Designing a minibinder for a thioredoxin-dependent peroxiredoxin

The target is a thioredoxin-dependent peroxiredoxin from Gammaproteobacteria: MPTETGAPPVVGSPIKDFTATVTGDRQISLSELRGKQVVIYFYPKASTPGCTTEGGDFRDNKAHFDAANTVILGVSRDGLKAQQNFKDKQGFNFELVTDKEEAVCQLFDVIKLKKLYGKEHLGIERSTFLIDSAGHLAQEWRKVKVKGHVEEVLAAAQALHRGE

The starting binder: DEEEEEEEMEETLMERLEIIKDSNLSDEEKLREVDEMIEAMYREDRNNSRLRRREMRRFRARMKKILRQMLQQ

Structure prediction before any mutation:
């Protein structure tokens, strides 16, 4: 069923603003981040191995993202308590978005049909988006494999920053 | 490669456990859903002879333990 708002974001186009709850139980909006690049990445489930590795890779490279004027946000459908526990246990130095109602996930079209052993469900397809300082989508990665990914995202953020 | 596939499987399973946890089912019915999930895995893997009954029993117990922990939150 087609809808006027069902299209995923397109590279080069502005990202629709959103407000979301992050770790620390506070609100953040995308529009508040104007003037900074934003890396927003989506992971299936807090405190699982791949999600832990991916978050750790971002954490370990945070200083480089900072030097490229880039904020990092990690998103999953976990509740605030689980996200806060994940952040605290792993020592993440960036905020995690609790997207239990899937508003942010739907905006980026990252909820996909997943199959395992003949059973199906809708869940987060690991994805990452780089948003420029004006709020436009600069690059997207879908069906992400964790190995080497954060280094690739960092290189893209640095290249984008140099072109500013 | 094989390690990354195992990690992706676990992540997908944890998503399914969350769906079961958030359903309108009773706790007993939720545990039965986990049993059904494990049985589906066994049926699909049976022709490949990868999983043994002992390994499946342990896996089932682990998944039920995880679900019970999630329900207590």

Nothing here was made or tested; all structures and outcomes are computed.

1. For the M9I/M14W/I19A variant, predicted binding stays about the same. On the binder's first helix, I9 keeps methionine's contacts with target L116 and Y117. W14 still touches target T48 but loses K45, and the small A19 no longer reaches H121. The starting design remains the incumbent.

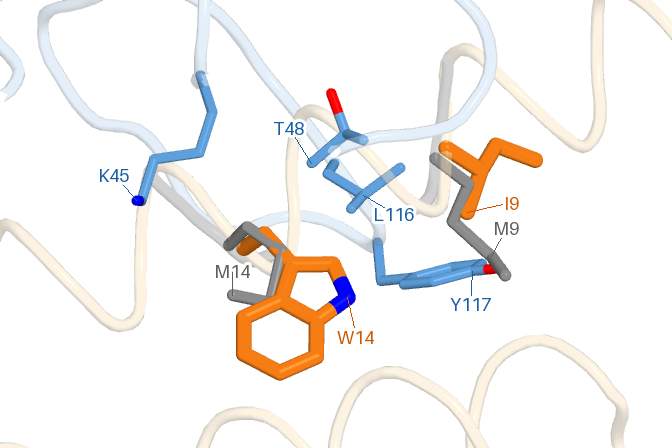
M9I and M14W near target K45, T48, L116 and Y117, with old side chains gray, new ones orange and target residues blue. Dashes in these pictures mark polar contacts in a single prediction; only those that persist from model to model count as bonds in the text.

2. With L13I/E18R, the modelled association seems to deteriorate. The variant cannot be placed reliably, so only the old contacts offer clues. Binder L13 lies against target L116, and E18 forms a salt bridge with target K45. Arginine may turn that attraction into repulsion. Neither swap is kept.

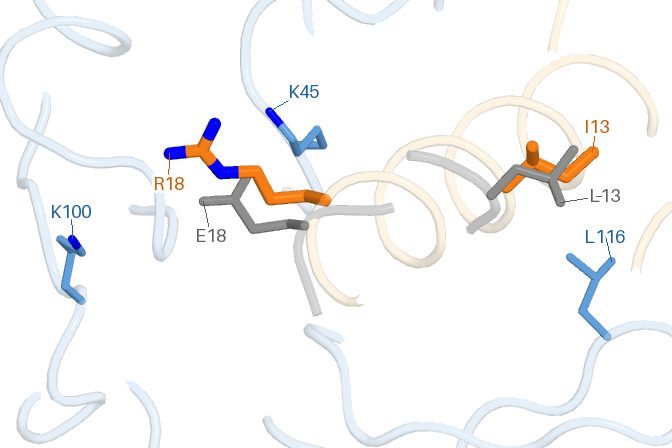
E18R and L13I with target K45, K100 and L116.

3. L13V/E15S/E36D is predicted to destabilize binding, and the binder's position becomes uncertain. Binder E15 normally pairs with target R77 and K114 and hydrogen-bonds to H121 and the I124 backbone. Serine, short and uncharged, is unlikely to sustain that network, though the other swaps may contribute. The incumbent stays.

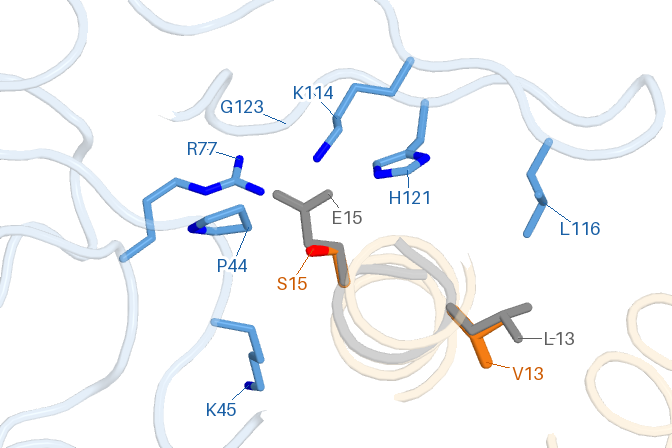
E15S and L13V with target R77, K114, L116 and H121.

4. Computed against the incumbent, E4K/E8H/E10G comes out negative for binding, with no trustworthy placement. Binder E4 and E8 sit against target K145, so removing both acids and adding a lysine plausibly spoils the charge match. Glycine gives up E10's contact with target P49 and may loosen the helix. All three are dropped.

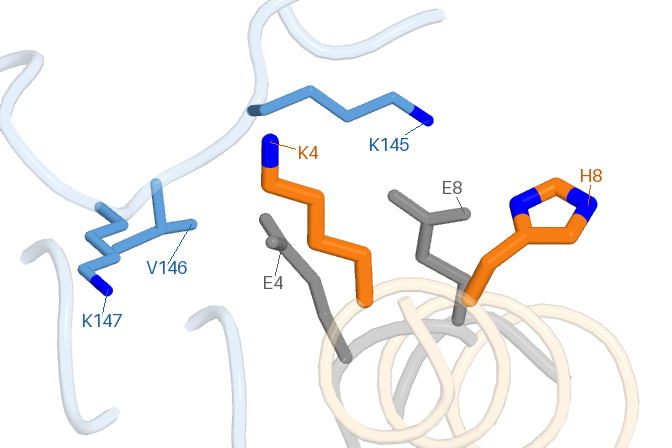
E4K and E8H beside target K145, V146 and K147.

5. Carrying E15D/A40I, the binder is expected to bind worse, and its docking is unresolved. Aspartate keeps the charge but is one carbon shorter, perhaps too short for E15's partners. On the second helix, isoleucine adds bulk where A40 meets target K119. Either could matter, and neither is retained.

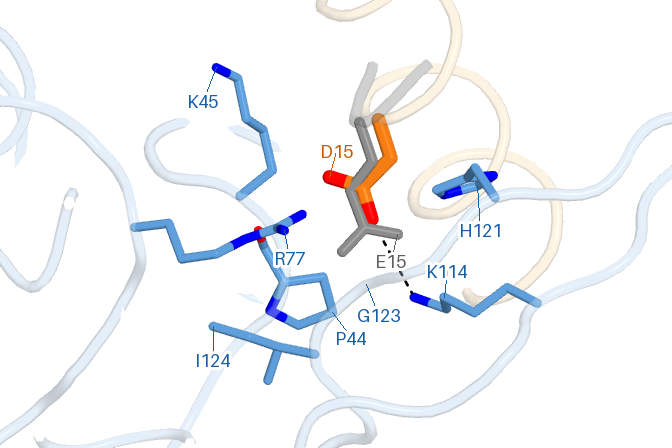
E15D among target R77, K114, H121 and I124.

6. With M9T/E11W/R16Y, the binder is predicted to underperform the incumbent, without a dependable pose. Binder E11 accepts backbone hydrogen bonds from target G50 and C51 at the start of a helix, and pairs with R126. Tryptophan cannot fill that role, making it a likely culprit, though the swaps at 9 and 16 may also cost something. The incumbent stands.

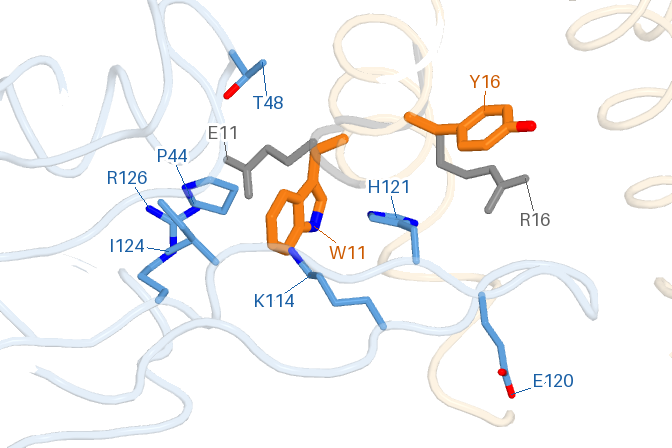
E11W and R16Y, laid onto the earlier design's pose, near target T48, E120, H121 and R126.

7. For M9V/E11D, binding is expected to improve. Binder D11 keeps the bonds to target G50, C51 and R126 and adds a hydrogen bond to T48, suggesting that the shorter acid fits well. V9 still meets target L116 and Y117, while binder E4 and E7 gain hydrogen bonds to the K147 backbone and T53, respectively. This becomes the incumbent.

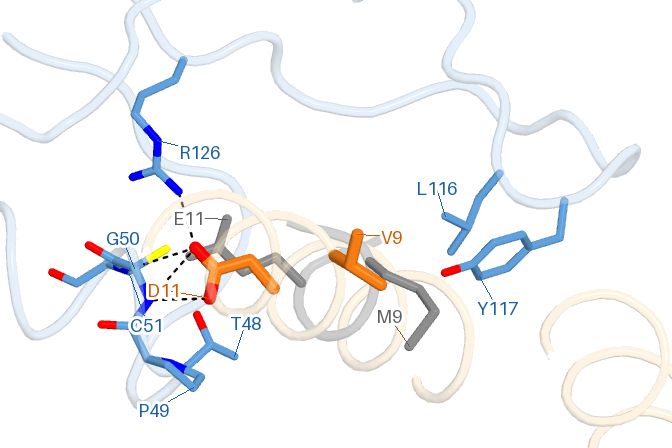
E11D and M9V with target T48, G50, C51, L116, Y117 and R126.

8. With E15D/E36R, the computed association seems to weaken. Binder D15 holds target K114 and H121 but loses R77 and the I124 backbone, consistent with insufficient reach. R36 loses glutamate's marginal contact with target K119, and bonds from binder D1 and E4 to the V146–K147 loop disappear. The variant is set aside.

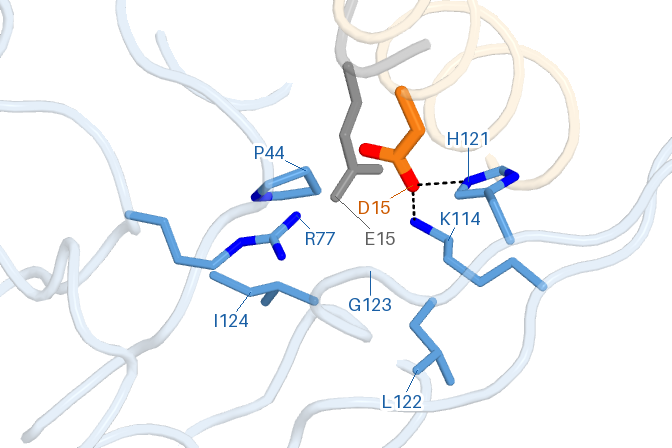
E15D with target R77, K114, H121 and I124.

9. The predicted verdict on E4A/R16L/E18D is roughly neutral. Binder A4 and L16 give up hydrogen bonds to the target's backbone, as does E15, while D18 keeps the K45 salt bridge. In possible compensation, L16 nestles against target K119 and H121, and binder E33 pairs with K119. The incumbent is unchanged.

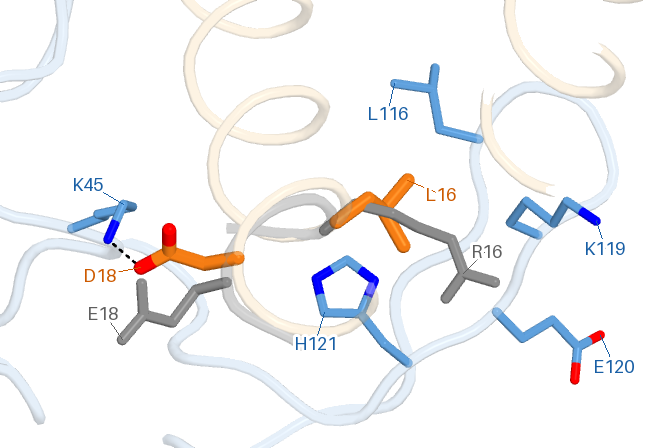
R16L and E18D near target K45, K119, E120 and H121.

10. Modelled against the incumbent, E18D/A40N is positive for binding. Binder D18 still pairs with target K45, although it sits near the like-charged D78. Where alanine only grazed target Y117, N40 rests against it and hydrogen-bonds to its backbone. That bond may explain the gain, but the swaps are not separated. Both carry forward.

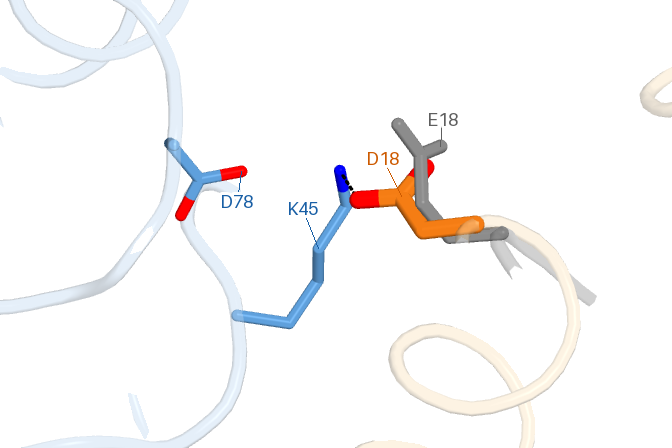
E18D with target K45 and D78.

11. Carrying D18W/E44L, the binder is predicted to bind less well than the incumbent. W18 touches target K45 but cannot form a salt bridge, while L44 simply preserves the contact with Y117. Binder D11 and E15 also lose some packing. The missing charge pair is a plausible cause, and the incumbent stays.

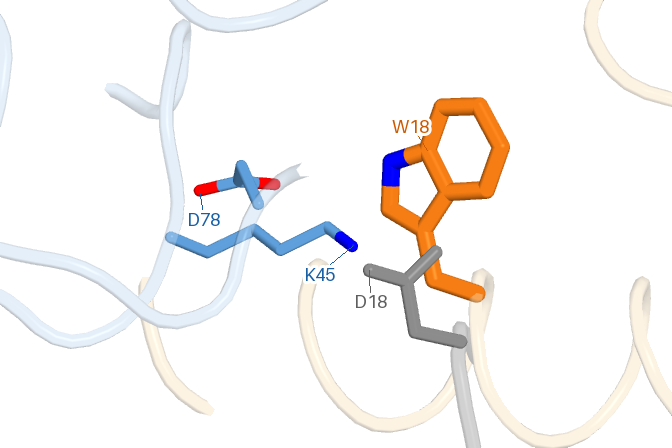
D18W beside target K45 and D78.

12. With E10P/D11R/E15D, the binder falls far short of the incumbent in prediction, and no convincing complex emerges. Proline can disrupt the binder's first helix, arginine brings positive charge to the site beside target R126, and the acid at 15 is shortened again. The blame cannot be divided, and all are discarded.

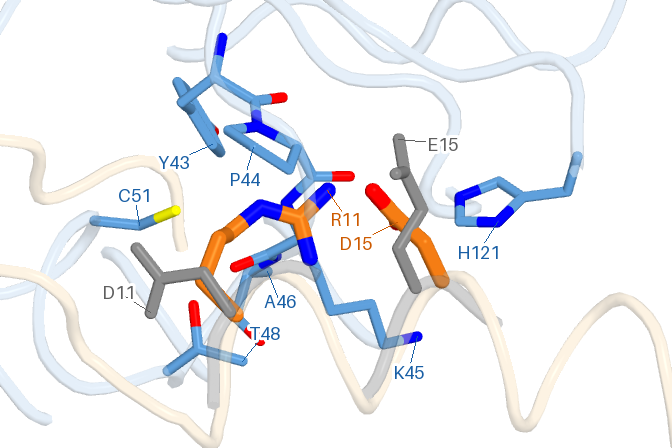
D11R and E15D, laid onto the earlier design's pose, near target P44, T48, C51 and H121.

13. For E8D/N40K, predicted binding deteriorates. Binder D8 preserves the salt bridge that E8 now makes with target R126. K40 still touches target Y117 but loses the backbone hydrogen bond, supporting the idea that asparagine suits this spot. The incumbent holds.

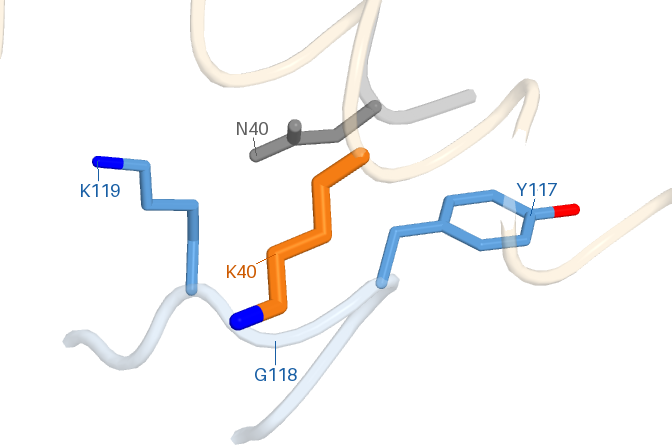
N40K beside target Y117, G118 and K119.

14. With E15R/E33R/E36Q, the modelled association seems to deteriorate sharply, leaving the binding mode undetermined. Arginine at binder position 15 would face the positive target residues R77 and K114. The second-helix swaps remove acids near target K119, including its salt-bridge partner E36. Charge mismatch is a reasonable explanation, and nothing is kept.

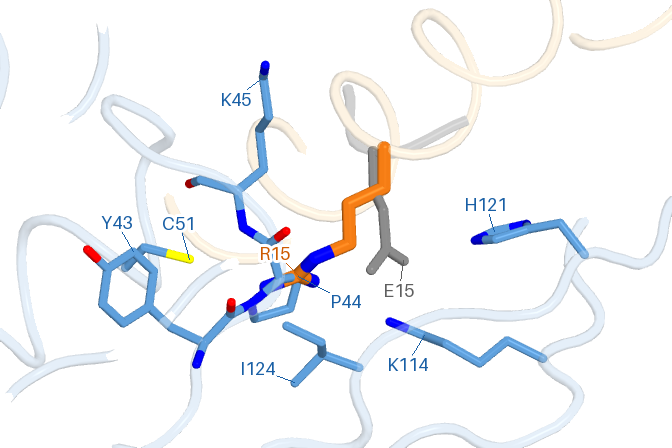
E15R, laid onto the earlier design's pose, near target P44, K114, H121 and I124.

15. E10M/T12N/I19V is predicted to stabilize binding. Binder N12 adds a hydrogen bond to target K114 while staying against L116. M10 offers target P49 a nonpolar neighbor, V19 maintains contact with H121, and binder E8 switches from R126 to K145. Any of these may help, and the variant becomes the incumbent.

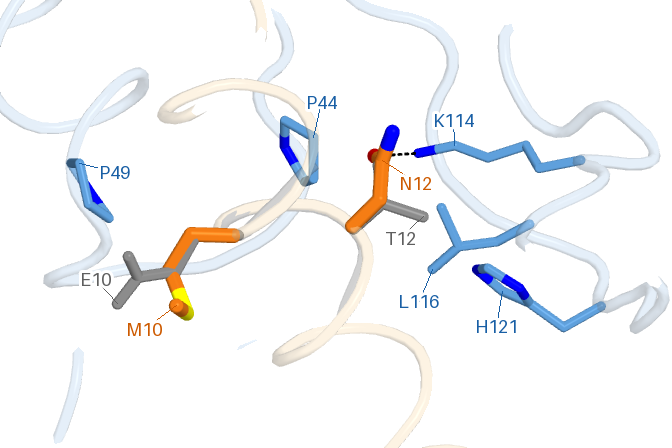
T12N and E10M with target P49, K114 and L116.

16. Computed against the incumbent, S23M/D45H/R52T comes out favorable for binding. Binder H45 reaches target Y117, which aspartate did not, perhaps benefiting from contact between their rings. Loop positions 23 and 52 have no lasting target contact before or after, so the contacts cannot explain any contribution from them. All three are kept.

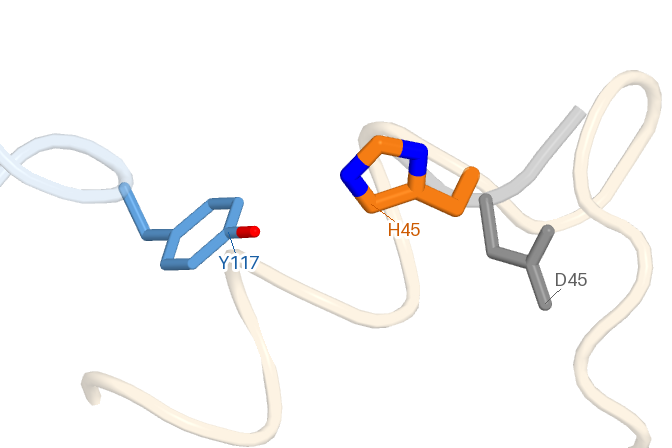
D45H beside target Y117.

This last variant is the overall best, predicted to bind far better than the start and with a confidently modelled interface: DEEEEEEEVMDNLMERLDVIKDMNLSDEEKLREVDEMIENMYREHRNNSRLTRREMRRFRARMKKILRQMLQQ

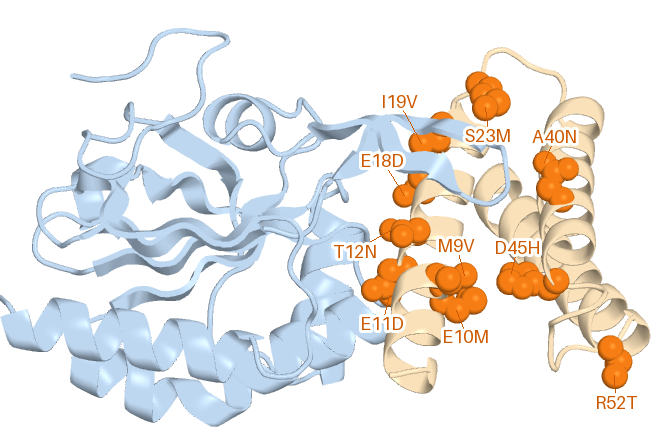
The final complex, with the target pale blue, the binder pale orange and side chains that differ from the start as orange spheres.

What does this target want? The predictions favor acids on the binder's first helix. Position 11 suits aspartate, which engages target T48, R126 and the G50–C51 backbone. Position 15 suits glutamate, long enough to reach both R77 and K114; every variant replacing it fares worse, though always alongside other swaps. Either acid at 18 can pair with target K45, and binder E8, E33 and E36 meet further lysines.

Around these charges, the models favor nonpolar side chains at binder positions 9, 10 and 13, against target Y117, P49 and L116, respectively. Asparagines at 12 and 40 supply hydrogen bonds to target K114 and the Y117 backbone, and binder H45 adds contact with Y117. The predictions argue against arginine or tryptophan at 11 and 18, a shorter or positive residue at 15, and lysine at 40. Glycine and proline at 10 also appear only in variants that fare worse.